Shaping a nanobody against a Proteus DUF6694 lipoprotein

A helical leucine sits at the centre of the site studied here, on a DUF6694 family lipoprotein from Proteus. Every structure and binding effect described below is computed, not measured.

Target sequence, possibly one domain of the protein: MKKFLTVAVLSLFLIGCGEAKFKASSTDEIKQSMQLMKEELPAEQFAQLQKAVLKAMFEVGSTKGSDQEKQQLFKDKLDGKTAKEIIEMAEKK

Starting nanobody, numbered sequentially along its chain: QVQLQESGGGLVQAGGSLRLSCAASGSISDYGIVGWYRQAPGKQREFVAISWDGVGYYAGSVKGRFTISRDNAKNTVYLQMNSLEPEDTAVYYCNVWEDLRNYWGQGTQVTVSA

Computed backbone of the complex, before any changes:
């Protein structure tokens, strides 16, 4: 079965809801989000996304707080955002 | 549940190298966030390196000298430390962040003599 059919199924799911949205509540959801966005993006933009997500992880990890507070901050930064929004967020001052 | 055990610390002369290892005793997702932190005497624990999805991020003071890596088959995280300076003297801690859980090792001492 071709990779095209897998992408087509995912694209049909996403067409109903627009661009893929990042889900930041668990490691499995983060992995799924990155896999979907990797298939949507040119390699250069995907590399920018990877760096942006890792930067967000670093920034959250550098704050004071409990594990739960840090997880909530990470969700606040990324959950529900498109790849473009995440890349642009990382570029802002 | 997940226990982390660091090894590879010791005494080294300035300019030398060490490789730290962090073996996990439980299952860690291959997509988990792994990292190294350090604490010098009288100072707060500080960030050294974090890695996720094949991308690493480093504290400015160690960038270009330290490299974080992981071997998922061995369930182990590494920190290669080159061009060590006396200011790198600290207890080094392995860290894993996965599924709302933050796991820490007990630390390994690195001492860099002038």
């Amino acid at each position: 079965m071709k990779k095209f059919l897998t992408v087509a199924v995912l694209s049909l799911f996403l067409i109903g809801c627009g661009e893929a949205k990042f889900k930041a509540s668990s490691t499995d959801e983060i992995k799924q989000s990155m896999q979907l966005m990797k298939e949507e993006l040119p390699a250069e933009q995907f590399a920018q996304l990877q760096k942006a997500v890792l930067k967000a992880m670093f920034e959250v990890g550098s704050t004071k707080g409990s594990d739960q507070e840090k997880q909530q901050l990470f969700k606040d930064k990324l959950d529900g955002k498109t790849a473009k929004e995440i890349i642009e967020m990382a570029e802002k001052k | 549940q997940v226990q982390l055990q660091e090894s590879g610390g010791g005494l080294v002369q300035a300019g030398g190298s060490l490789r730290l290892s962090c073996a996990a005793s439980g299952s860690i997702s291959d997509y988990g966030i792994v990292g190294w932190y350090r604490q010098a005497p009288g100072k707060q624990r500080e960030f050294v390196a974090i890695s996720w999805d094949g991308v690493g991020y480093y504290a400015g003071s160690v960038k270009g000298r330290f490299t974080i890596s992981r071997d998922n088959a061995k369930n182990t995280v590494y920190l290669q430390m080159n061009s060590l300076e006396p200011e790198d003297t600290a207890v080094y801690y392995c860290n894993v962040w996965e599924d709302l859980r933050n796991y820490w090792g007990q630390g390994t001492q690195v001492t860099v003599s002038a």

That leucine, target L54, begins under I50, W52, V55 and Y57 of the binder's CDR2. Nearby target residues M34, V53, M57 and F58 extend the nonpolar surface, while T27, K31, Q50 and D67 supply polar partners. Each trial mutates the reference, meaning the best design so far, and is compared with it.

The first trial combines D53Y in CDR2 with L100P in CDR3 and is predicted to be deleterious. In the reference, D53 hydrogen-bonds to target Q50 and L100 rests against target Q71. The variant cannot be placed reliably, so neither mutation can be singled out.

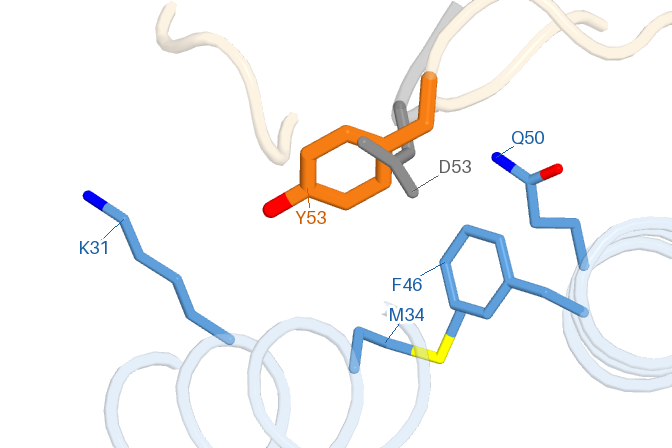
D53Y near target K31, M34, F46 and Q50, with the old side chain gray, the new one orange and target residues blue. The close-ups each come from a single predicted structure, whose polar contacts are dashed; a bond that most other predictions lack is treated as absent in the text.

With G32V in CDR1 and G56T in CDR2, the modelled interface improves. The glycines only graze target T27 and L54, respectively, and neither replacement makes a persistent contact, so the contacts do not explain the gain. The β-branched residues may restrict backbone flexibility. Both are carried forward.

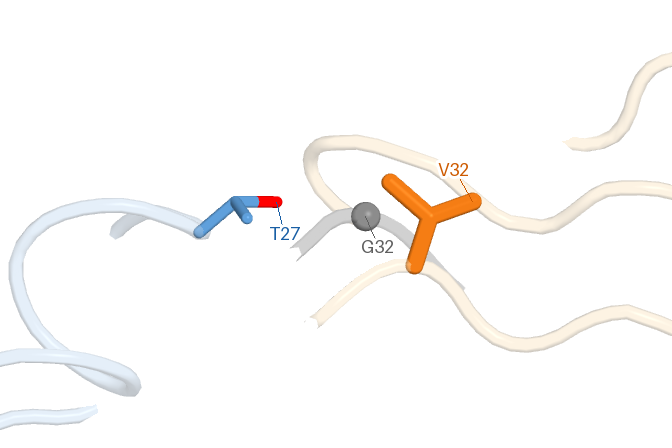
G32V near target T27.

Y31L in CDR1, together with D99H in CDR3, is expected to reduce affinity. The reference lays Y31 against target K31 and M34, while D99 hydrogen-bonds to target T27 and Q71. Either set of contacts could be disturbed, but the variant's binding geometry is too uncertain to tell.

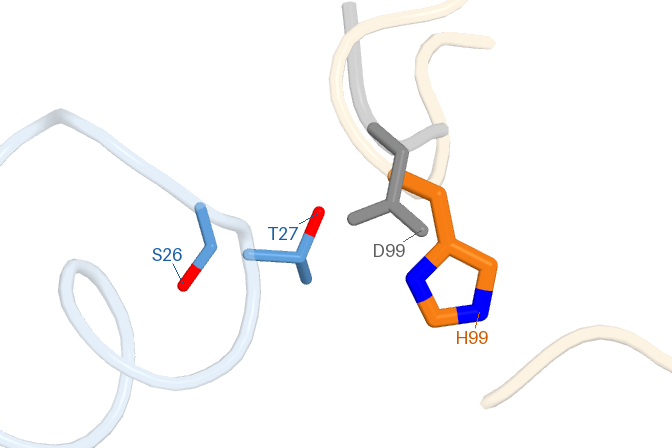
D99H beside target S26 and T27.

A variant carrying D53V and, in CDR3, R101F is less likely to bind, by the model. It replaces the aspartate bonded to target Q50 and an arginine lying against target D67, whose charge it complements. No dependable arrangement emerges, leaving the individual effects unresolved.

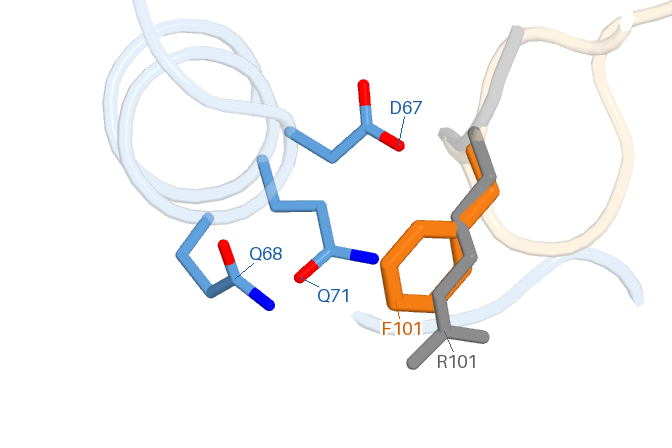
R101F near target D67, Q68 and Q71.

I33F, alone in CDR1, is predicted to stabilize the complex greatly. Isoleucine reaches only target M57, whereas phenylalanine meets V53, L54, M57 and F74, suggesting that the larger ring fills a hydrophobic recess. Binder F47, I50 and Y57 gain contacts with target G61, M57 and K55, respectively, although W52 leaves target M57 and W97 leaves target V60. This variant becomes the reference.

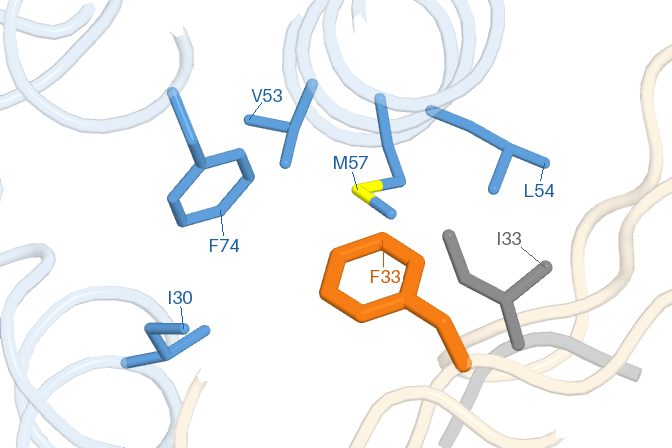
I33F among target I30, V53, L54, M57 and F74.

Pairing D53S with E98H in CDR3 is predicted to be deleterious. Serine preserves the hydrogen bonds to target Q50, and histidine settles against target T27, which glutamate hardly reaches. Binder W97 loses its contact with target K70, but these small shifts offer no clear explanation.

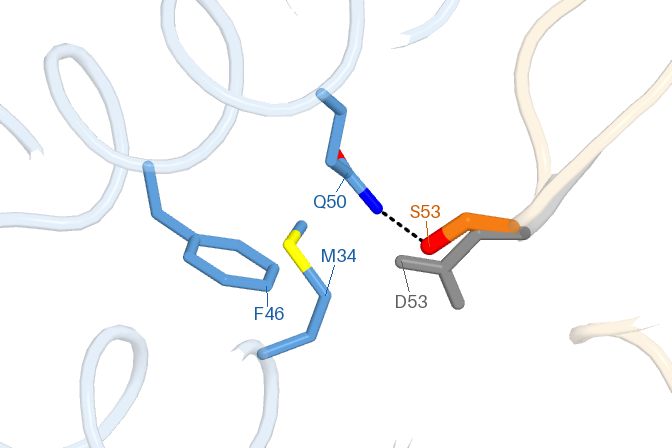
D53S near target M34, F46 and Q50.

S51T in CDR2 and N102A in CDR3 are together predicted to be neutral. Position 51 stays at the fringe of target L54. Alanine gives up the asparagine's hydrogen bond to target D67 but still touches it, and binder W97 now does too. That bond therefore appears dispensable in this setting. The reference is unchanged.

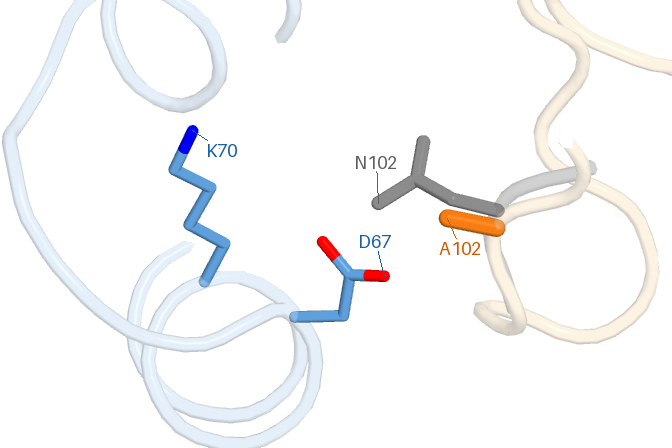
N102A beside target D67 and K70.

When Y31W is combined with T56S, the modelled interface deteriorates. Tryptophan covers target K31 and M34, as tyrosine does. In the current reference, however, T56 makes a backbone hydrogen bond to target K51, which is absent with serine. Since both residues offer the same backbone groups, the threonine's methyl may help by positioning the chain.

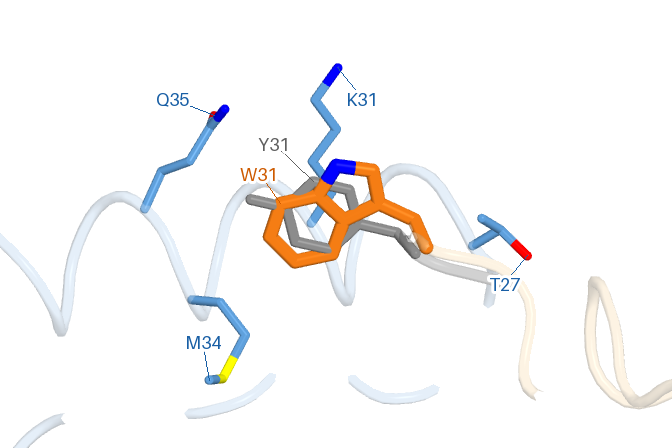
Y31W near target T27, K31, M34 and Q35.

W52P with R101S is expected to reduce affinity sharply. Binder W52 spans target I30, M34, Q50, V53 and L54, while R101 has no lasting contact in this reference. The variant finds no reliable placement. Proline, which removes the broad ring and constrains the backbone, is the likelier cause, though it is not tested alone.

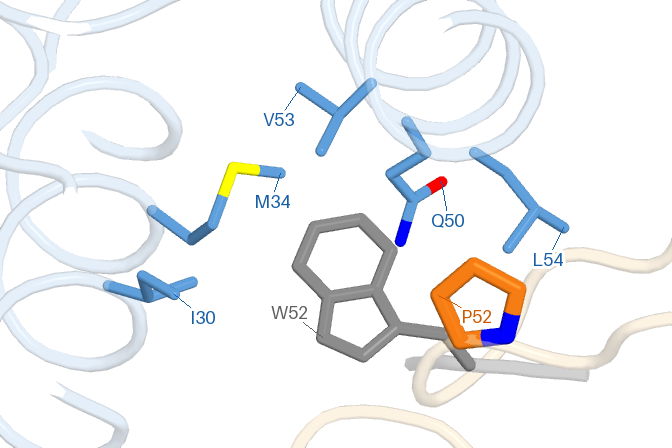
W52P laid onto the earlier design's pose, with target I30, M34, Q50, V53 and L54.

T56S and Y57D, neighbours in CDR2, are jointly predicted to destabilize the complex. Serine again lacks the backbone bond to target K51. Tyrosine lies across target L54, K55 and F58, but aspartate retains only L54, and binder F47, I50 and W52 also lose contacts. A short, charged side chain probably covers this largely nonpolar stretch poorly.

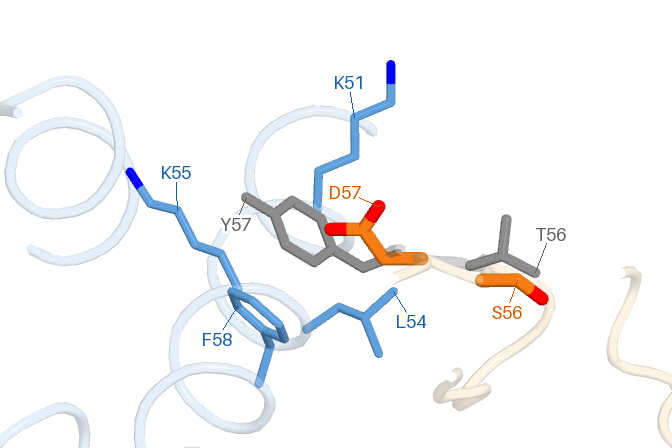
Y57D and T56S with target K51, L54, K55 and F58.

The single mutation W52R leaves predicted affinity about the same. Arginine merely skims target I30, K31, M34 and L54. Binder D53 also loses its bonds to target Q50, and W97 its contact with target K70, while V55 and Y57 pick up target K51. Those gains may compensate, but evidently the model does not strictly require tryptophan here. The reference keeps W52.

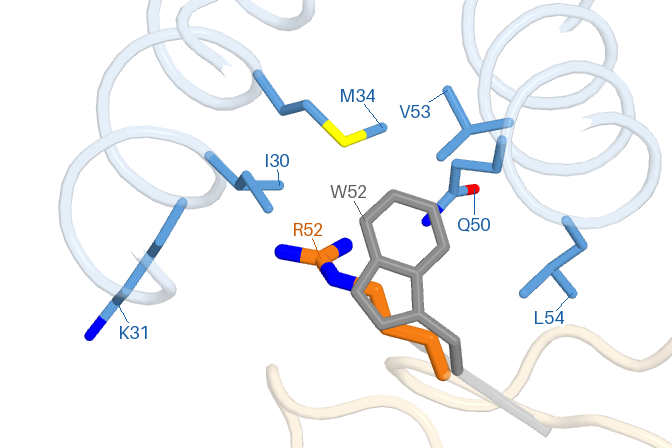
W52R with target I30, K31, M34, Q50, V53 and L54.

Y31W, now accompanied by D53K, is predicted to be neutral, and neither is retained. Tryptophan again lies against target K31 and M34, and lysine keeps only the backbone hydrogen bond to target Q50. Position 53 thus seems not to need a negative charge. The result also points to T56S as the likelier liability in the earlier pairing with Y31W.

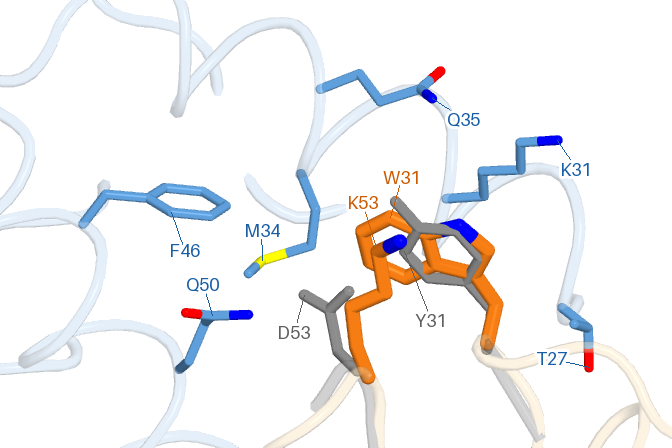
Y31W and D53K with target T27, K31, M34, Q35, F46 and Q50.

D53V combined with L100G is expected to enhance affinity. Valine exchanges hydrogen bonding to target Q50 for nonpolar contact. Glycine gives up the leucine's contacts with target S25, F74 and K75 and its backbone bond to Q71, and only brushes D67 and Q71. Binder D99 loses a backbone bond to target T27, but V55 gains contact with target K51, and W97 and N102 engage target D67 more fully. Glycine may let CDR3 settle differently, although the credit cannot be divided. Both mutations enter the reference.

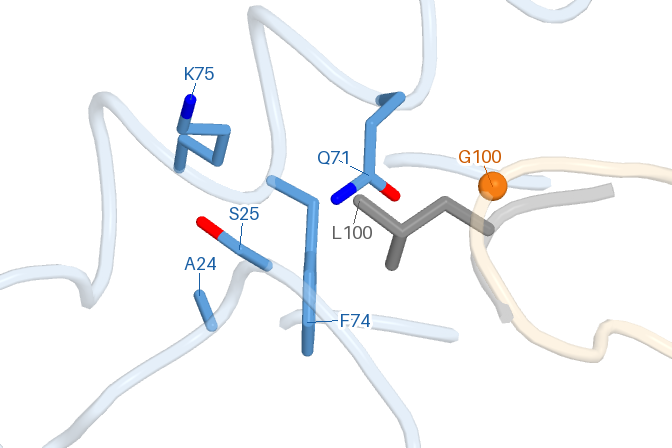
L100G near target A24, S25, Q71, F74 and K75.

D99F, made alone, is predicted to be deleterious. Aspartate hydrogen-bonds to both the side chain and backbone of target T27. Phenylalanine bonds to T27 only through its own backbone, and spreads over target A24, S25, S26, Q71, F74 and K75. Meanwhile binder W97 shifts from target D67 and K70 toward F74, and Y37 stops resting on target G61. The added surface apparently fails to repay the lost polar pairing and displaced neighbours.

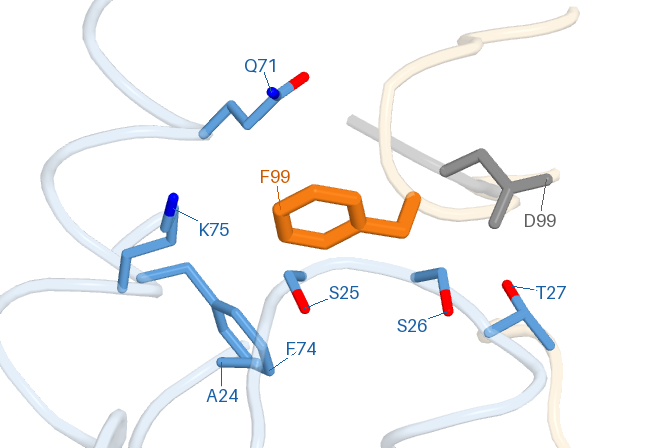
D99F among target A24, S25, S26, T27, Q71, F74 and K75.

With binder mutation V53L, the modelled interface is essentially unchanged. Leucine reaches target M34 and makes a backbone bond to Q50, replacing the valine's nonpolar contact there. Binder Y37 and V55 lose their packing against target G61 and K51, respectively, so gains and losses plausibly cancel. Valine stays.

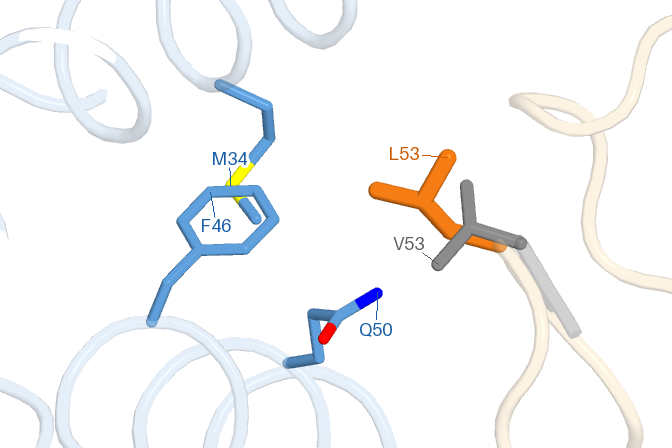
V53L near target M34, F46 and Q50.

V55I together with N102D is predicted to destabilize the complex severely. Isoleucine keeps the valine's contacts with target Q50, K51 and L54. At position 102, hydrogen bonds to target D67 give way to a close approach of two negative charges, and binder W97 moves from target D67 and K70 toward F74. Despite a new salt bridge from D102 to target K70, repulsion is the likely cause, consistent with the earlier tolerance of uncharged alanine.

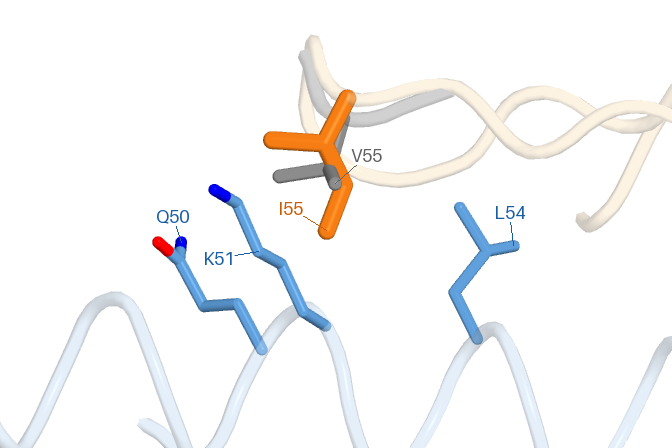
V55I with target Q50, K51 and L54.

The CDR2 pair I50A and S51I makes the nanobody much less likely to bind, by the model. I50 touches target L54, M57 and F58, but alanine reaches only L54, and position 51 remains peripheral. Framework residues Y37 and F47 lose a hydrogen bond and a packing contact, respectively, with target G61. Shortening I50 probably leaves a hydrophobic gap, though S51I could also distort the loop.

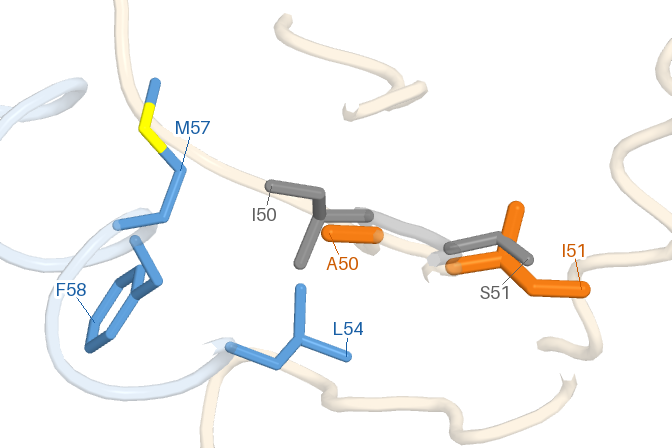
I50A and S51I with target L54, M57 and F58.

Under W52F and Y58E, both in CDR2, the modelled interface deteriorates markedly. Phenylalanine keeps the tryptophan's contacts except target Q50, and glutamate loses the tyrosine's marginal contact with target F58. Binder Y37 separates from target G61 and I50 from target M57, while binder V32 and V53 gain contacts with target T27 and Q50. Because even arginine is tolerated at position 52, an indirect effect of Y58E is plausible, but unproven.

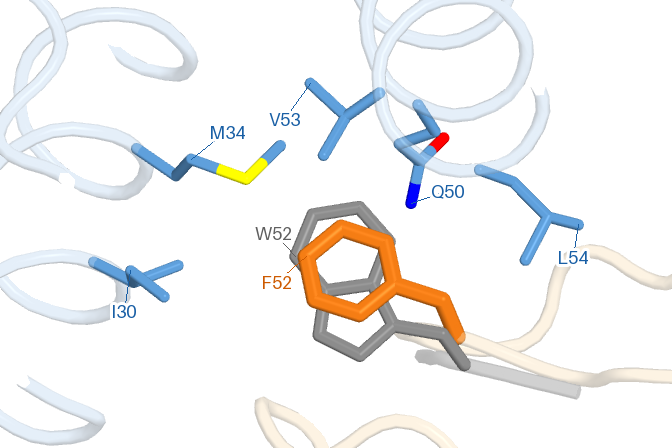
W52F with target I30, M34, Q50, V53 and L54.

The best design overall carries G32V, I33F, D53V, G56T and L100G. It is predicted to bind far better than the starting nanobody, and its interface is modelled with confidence.

Its sequence is: QVQLQESGGGLVQAGGSLRLSCAASGSISDYVFVGWYRQAPGKQREFVAISWVGVTYYAGSVKGRFTISRDNAKNTVYLQMNSLEPEDTAVYYCNVWEDGRNYWGQGTQVTVSA

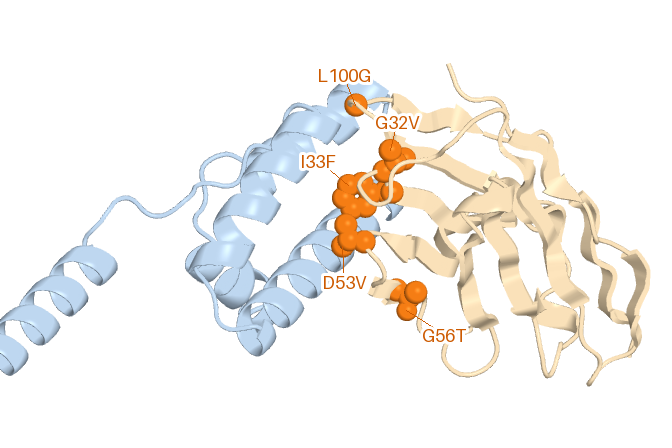
The whole final complex, with the target pale blue, the binder pale orange and side chains that differ from the start as orange spheres.

For this target, the predictions favor thorough coverage of the hydrophobic surface. The clearest preference is for phenylalanine at binder position 33, reaching target V53, L54, M57 and F74. Around it, they favor a substantial aliphatic side chain at 50 and an aromatic one at 57, covering target L54 and F58. In the best design, binder Y31 and W52 cover target M34, Y37 and F47 meet target G61, and W97 bridges target M57, D67, K70 and Q71, although positions 31 and 52 allow some substitution.

At the margins, the predictions favor aspartate at binder position 99 for target T27, an uncharged residue at 102 beside target D67, and threonine over serine at 56. Valine or leucine suits position 53 when glycine occupies 100. They disfavor a bulky ring at 99 and, on the evidence of paired mutations, proline at 52 or 100, alanine at 50, and acidic residues at 57, 58 or 102.